Student: The target is a helix-turn-helix transcriptional regulator from Streptomyces, possibly just one domain of it: MIRSGGRGALSAPQAYALGHRLREVREEQGLTRGQAADAAALFPTWISQIEGGEIHDLETVRAYARALGARVTGPRVMGARTARVRRP

The starting binder is a nanobody of 122 residues: QVQLVESGGGLVQAGASLRLSCAASGSVSDDSVHIYGWYRQAPGKQRELVAAIIVKSGSANYADSVKGRFTISRDRAKNMVYLQMNSLKPEDTAVYYCNFASYGPGFIRRSWGQGTQVTVSS

Computed backbone of the complex, before any changes:
């Protein structure tokens, strides 16, 4: 069993649901995918793949969620919708 | 705080291979998502992310311009990060930087190395 804190791999429905929800979070913050990529220092294509449900690695999806100021718990996105990505 | 030191750069001919190394030291919190990345900055261009690897899962991704030629990898025991660069082209000429990013609740922290020069002659 691949257990990254019990969050190793996502099923296809989970990846789709998380990706769709993360797209909504990004759009609620008024960010394009390019702007989110710059702010998060992630590949723009990686963000597109996450939002489209193509990424099944939970840790990758969590990195994006954290960059948007959200948390991922299982298949759900939790946390503040208005959080800002900070670059220390 | 994580400290990073790159090595392995140099002058090579087009078509050659190089392996860059990044020695990481220091401590990190377990409750963030951690990513090592290789960035490069060519003369007159913006710094760009070329490869990244998720520490916990080992998932990796690449810029389109280097897919199939570059591979990022880790040696967890030695706390080393590598960038294997094959089929090098003159456009790969740049200073290459190792980066460690921690994605915490509402923030990203980054540590950067000093960079290593890669020059690919035609």

Where do they meet?

Tutor: Mainly at three patches of the target: the hydrophobic Leu42, Phe43 and Trp46; the acidic Asp57 and Glu59, beside Thr60; and a helical surface with Ala40, Ala63, Arg66 and Ala67. The binder's CDR2 covers the first two, and CDR1 and CDR3 the third. Numbering runs sequentially along each chain, with no antibody scheme. All structures and binding changes here are computed, not measured in the lab.

Student: Say whether the first replacement, I54Y, hurts or helps binding.

Tutor: It is predicted to hurt greatly. The binder's Ile54, in CDR2, rests against the target's Trp46, Glu59 and Thr60. With tyrosine, the binder cannot be placed reliably, so there are no new contacts to read. The ring may be too bulky for that space.

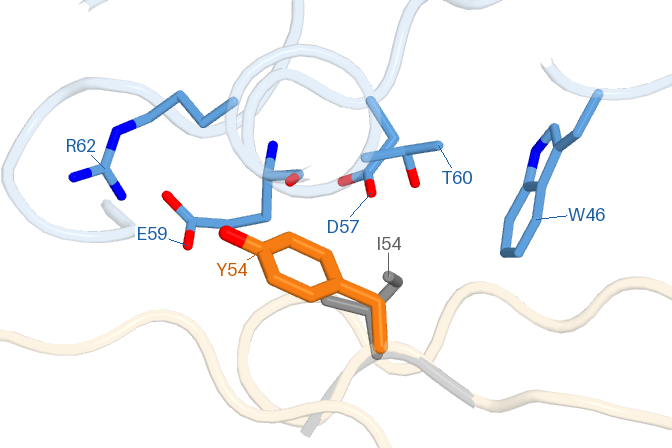
I54Y laid onto the earlier pose near target Trp46, Glu59 and Thr60, with the old side chain gray, the new one orange and target residues blue. In every panel, a dashed line is a polar contact in that particular model; the description keeps to bonds found in a majority of the models.

Student: Is S57Y a gain or a loss?

Tutor: A large predicted loss. Ser57 in the binder's CDR2 hydrogen-bonds to target Asp57 and lies against Glu59. The tyrosine variant has no dependable pose. Both residues carry a hydroxyl, but tyrosine's presumably sits too far out to serve the same purpose.

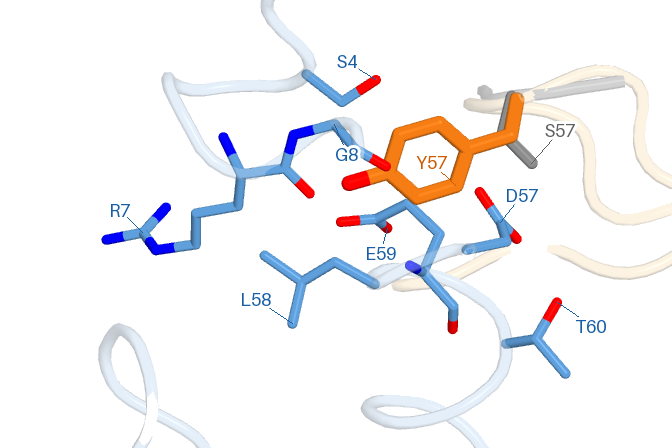
S57Y laid onto the earlier pose near target Asp57, Leu58 and Glu59.

Student: What is the expected effect of A52P?

Tutor: It is expected to enhance binding. Binder Ala52, in CDR2, touches target Trp46, whereas proline reaches Phe43 too. Its compact, nonpolar ring plausibly suits these aromatics. Elsewhere, binder Lys56 gains a salt bridge to target Glu59, and binder Tyr103 a hydrogen bond to the backbone of target Ala39, though Ile54 leaves Trp46. The A52P design becomes the reference, on which subsequent steps build.

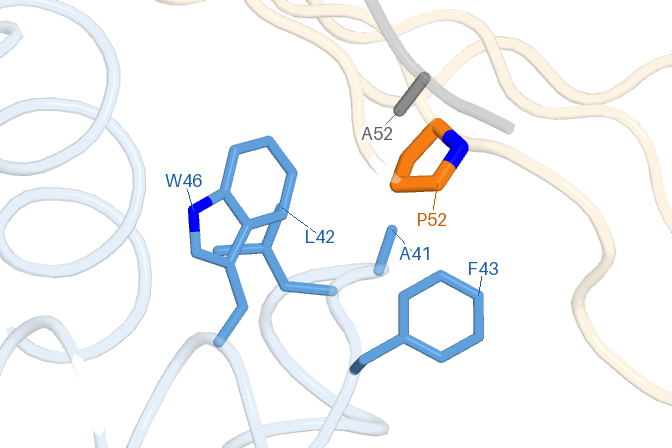
A52P beside target Phe43 and Trp46.

Student: Does I54V together with N61D help or hurt?

Tutor: It hurts, by prediction. In CDR2, Val54 still meets target Glu59 and Thr60, and Asp61, like the asparagine, meets target Phe43 and Trp46. However, the binder loses contacts elsewhere, including its Lys56 salt bridge. This step alone cannot tell us which replacement is responsible.

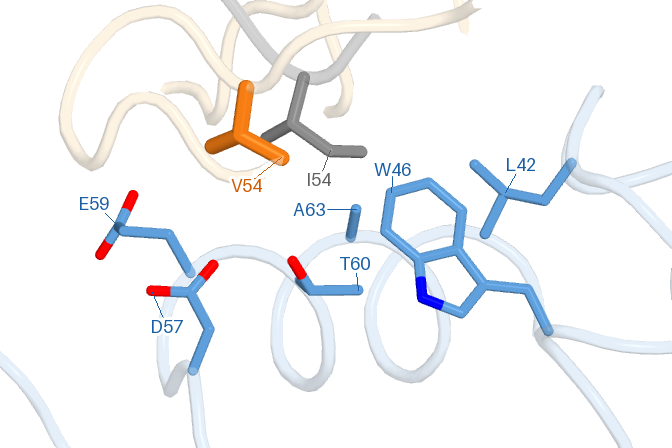
I54V near target Trp46, Glu59 and Thr60.

Student: Does the P105L variant retain less affinity than the reference?

Tutor: No, its predicted affinity is about the same. Pro105 in the binder's CDR3 only grazes target Arg66, while leucine reaches target Arg71. The new contact brings no evident benefit, and the reference stays.

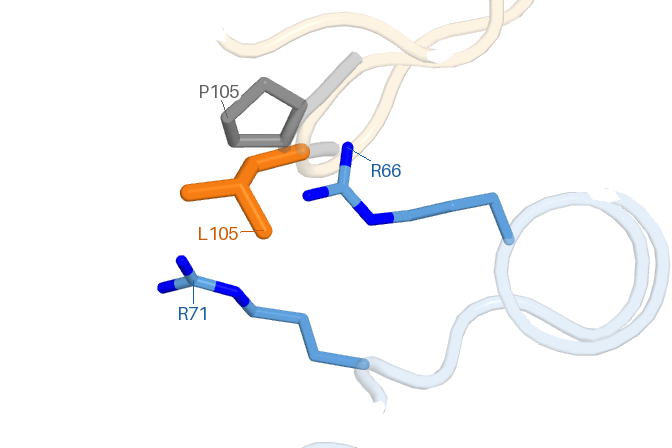
P105L with target Arg66 and Arg71.

Student: Say whether S59T hurts or helps.

Tutor: It is predicted to hurt. Binder Ser59, in CDR2, hydrogen-bonds to target Asp57. Threonine keeps that bond and also touches target Trp46, so no lost contact explains the result. Its extra methyl may crowd the spot.

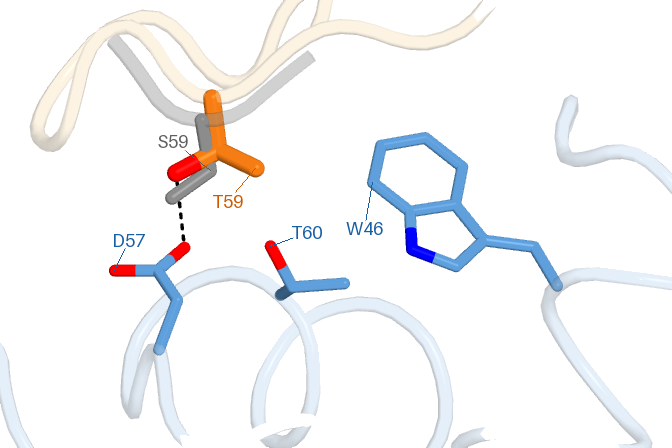
S59T among target Trp46, Asp57 and Thr60.

Student: Is V33W a gain or a loss?

Tutor: A loss, as modelled. Val33 in the binder's CDR1 sits on target Ala63, while tryptophan lies against Arg62 and Arg66 instead. The backbone hydrogen bond from binder Asp31 to target Arg66 disappears, as does the Lys56 salt bridge, suggesting that the large ring displaces the binder.

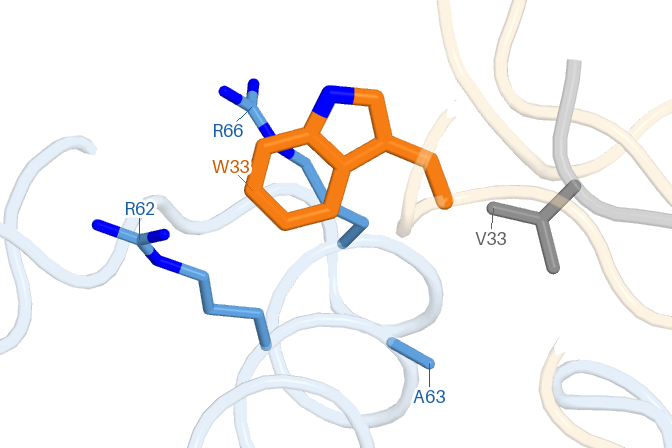
V33W beside target Arg62, Ala63 and Arg66.

Student: What effect should I expect from S59A?

Tutor: Essentially none is expected. Alanine gives up the hydrogen bond to target Asp57 and merely brushes it, Trp46 and Thr60. Binder Asp31 meanwhile gains a salt bridge to target Arg66. Either that compensates or the serine's bond matters little. The replacement is not kept.

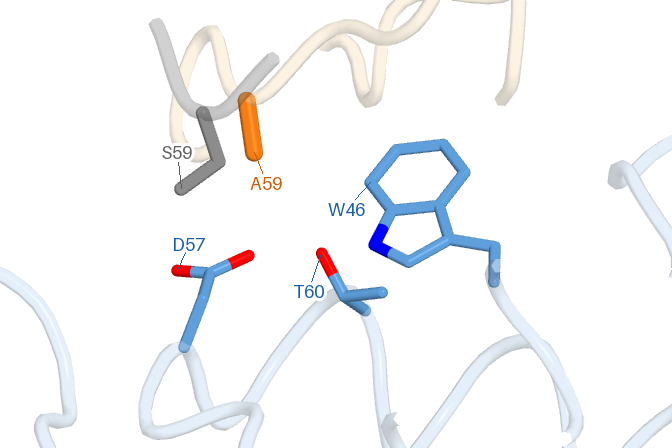
S59A with target Trp46, Asp57 and Thr60.

Student: Does K56A help or hurt?

Tutor: Neither, in the prediction. Alanine at this CDR2 position still touches target Glu59 but cannot form lysine's salt bridge. The bridge therefore seems dispensable, which cautions against blaming the earlier losses on its disappearance. The reference keeps Lys56.

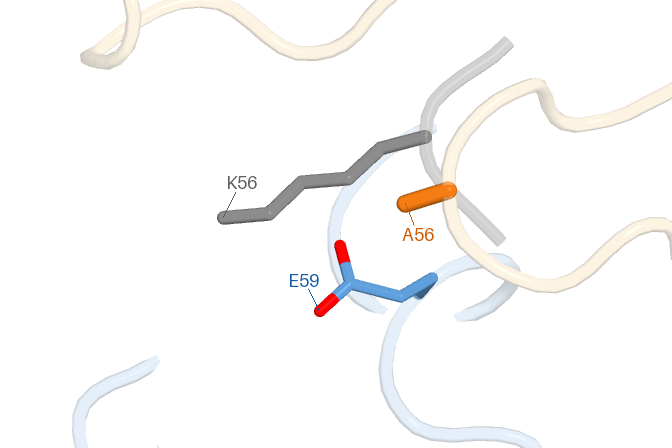
K56A next to target Glu59.

Student: Does I54V alone retain less affinity than the reference?

Tutor: Yes, it is predicted to retain less. Valine keeps isoleucine's contacts with target Glu59 and Thr60, but the binder loses the Lys56 bridge and Tyr103's bond to target Ala39. A shorter side chain may seat CDR2 less well. This replacement could account for the earlier loss with N61D, whose own effect remains unknown.

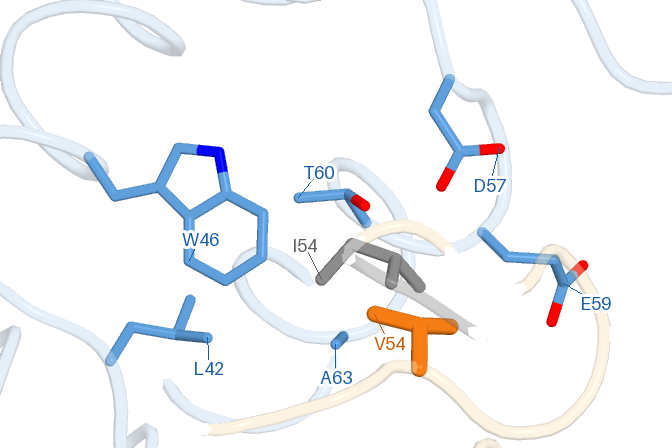
I54V with target Trp46, Glu59 and Thr60.

Student: Say whether P105L combined with I108T hurts or helps.

Tutor: It is predicted to help. In CDR3, Leu105 lies against target Arg66 and Arg71, where proline only skimmed Arg66. Binder Ile108 hardly reached target Ala67, and threonine makes no consistent contact. Since P105L alone was neutral, I108T seems to matter, by itself or with the leucine, though its contacts don't show why. Both join A52P in the reference.

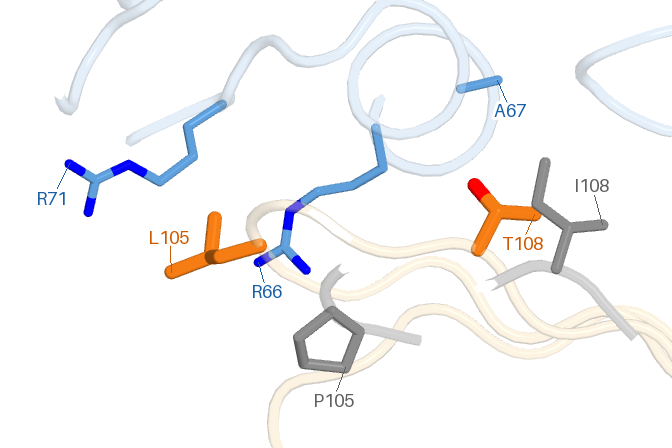
P105L and I108T near target Arg66, Ala67 and Arg71.

Student: Is Y103I a gain or a loss?

Tutor: A predicted gain. Tyr103 in the binder's CDR3 hydrogen-bonds to the backbone of target Ala39, Ala40 and Ala41. Isoleucine forfeits those bonds but still fits against target Ala40, Arg66 and Ala67, and keeps its own backbone bond to Arg66. The smaller residue may let the loop settle, since binder Gly106 and Thr108 now hydrogen-bond to the target backbone at Arg66 and Ala39, respectively. Y103I is carried forward.

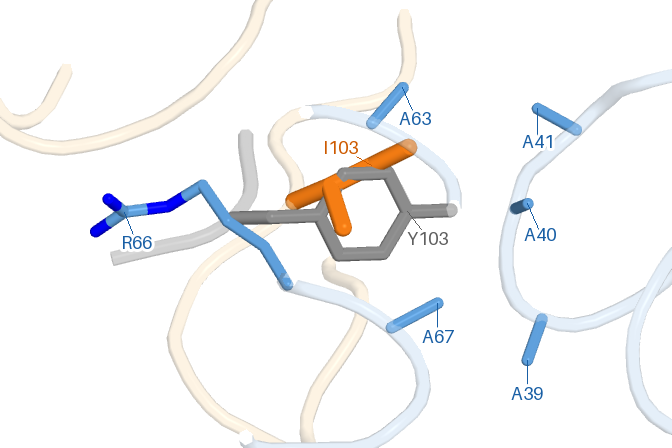
Y103I among target Ala39, Ala40, Arg66 and Ala67.

Student: What is the expected effect of I54E with N61F?

Tutor: They are expected to diminish binding sharply. Binder Ile54 meets target Glu59 and Thr60, and binder Asn61 meets target Phe43 and Trp46, but the variant yields no trustworthy pose. Glutamate could be repelled by the acidic patch, or phenylalanine could crowd the aromatics. The two effects can't be separated here.

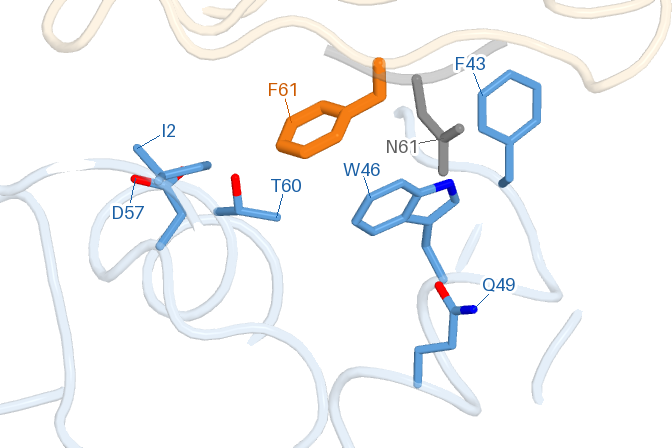
N61F near target Phe43, Trp46 and Gln49.

Student: Does I54L help or hurt?

Tutor: Neither, as computed. Leucine preserves the contacts with target Glu59 and Thr60 and adds Trp46. Taken with valine and tyrosine, this suggests that binder position 54 prefers an aliphatic side chain of isoleucine's size. Ile54 stays.

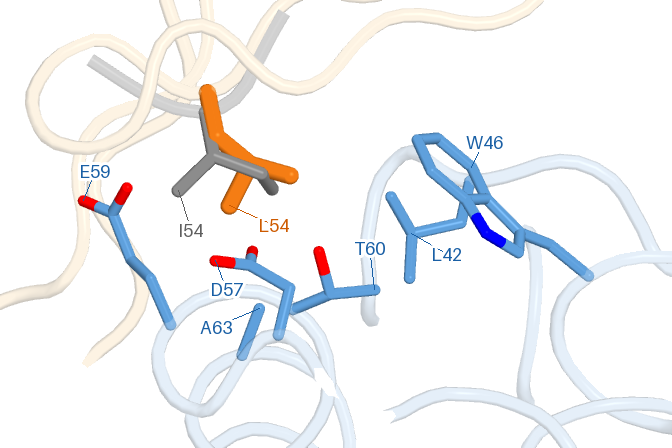
I54L beside target Trp46, Glu59 and Thr60.

Student: Does the P52F variant retain less affinity than the reference?

Tutor: Yes, far less is predicted. Phenylalanine touches target Leu42 as well as proline's partners, Phe43 and Trp46. Yet binder Asn61, Val33 and Arg110 lose contact with target Phe43, Arg66 and Ala41, respectively. The larger ring probably props the surfaces apart.

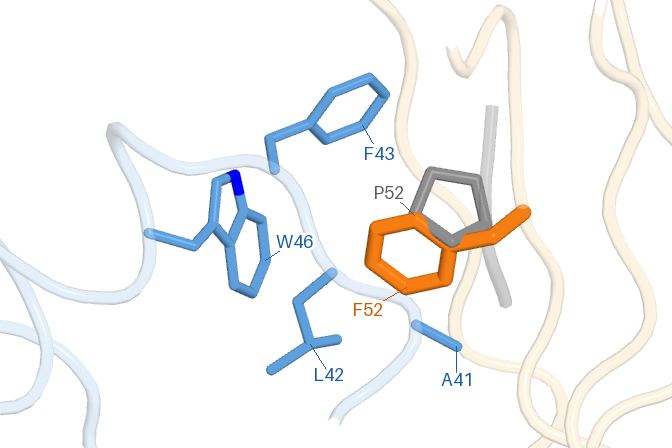
P52F with target Leu42, Phe43 and Trp46.

Student: Say whether D31G plus I103V hurts or helps.

Tutor: Neither, by prediction. Binder position 31, in CDR1, bonds to target Arg66 through its backbone, which glycine does too. Binder Val103 still meets target Ala40, Arg66 and Ala67, though without isoleucine's backbone bond. The pair is tolerated but not adopted.

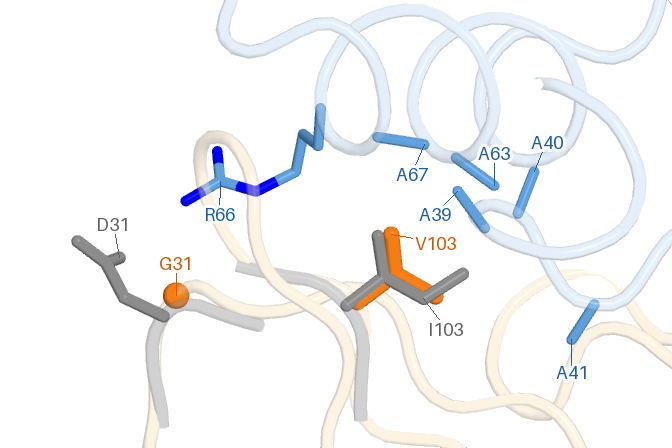
D31G and I103V with target Ala40, Arg66 and Ala67.

Student: Are K56A and S59A together a gain or a loss?

Tutor: A wash, as modelled. The binder's Lys56 salt bridge goes, but Ala56 still touches target Glu59. Binder Ala59 rests against target Asp57, just as serine does in this reference. Neither polar side chain appears essential, and the reference is unchanged.

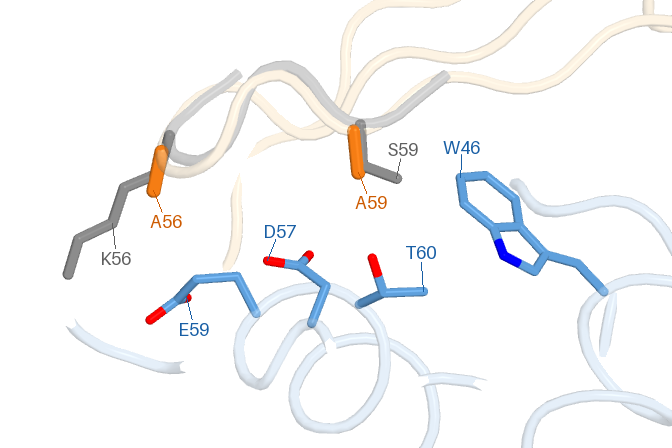
K56A and S59A near target Asp57 and Glu59.

Student: What is the expected effect of D31E?

Tutor: It is expected to have no real effect. Glutamate keeps aspartate's charge and the backbone hydrogen bond to target Arg66, consistent with a contact that depends little on the side chain. The binder keeps Asp31.

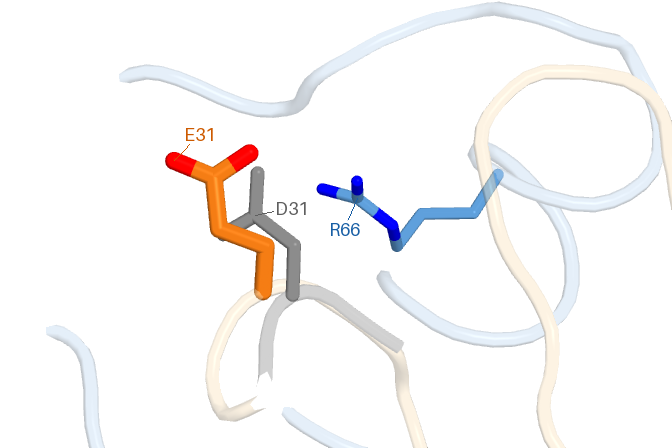
D31E beside target Arg66.

Student: Which design comes out best overall?

Tutor: The one carrying A52P, Y103I, P105L and I108T. It is predicted to bind far better than the start, with a confidently modelled interface: QVQLVESGGGLVQAGASLRLSCAASGSVSDDSVHIYGWYRQAPGKQRELVAPIIVKSGSANYADSVKGRFTISRDRAKNMVYLQMNSLKPEDTAVYYCNFASIGLGFTRRSWGQGTQVTVSS

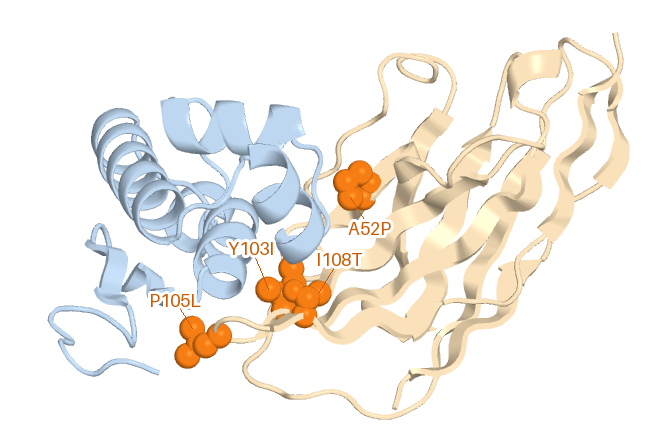
The whole final complex, with the target pale blue, the binder pale orange and the side chains changed from the start as orange spheres.

Student: What does this target want from a binder?

Tutor: In CDR2, the predictions favor a close fit: compact proline at 52 against target Phe43 and Trp46, and isoleucine or leucine at 54 against target Glu59 and Thr60. Beside target Asp57, they favor small binder residues, with serine at 57 and serine or alanine at 59.

Around target Arg66, they favor valine at binder position 33, a modest aliphatic residue at 103, and Leu105 paired with Thr108. Hydrogen bonds there largely involve backbone atoms. The charges at binder positions 31 and 56 seem optional.

They disfavor the aromatic replacements at 33, 52, 54 and 57, valine at 54, threonine at 59, and Glu54 combined with Phe61. Extra contact from a bigger side chain is no guarantee of better predicted binding, especially when the rest of the interface has to give way.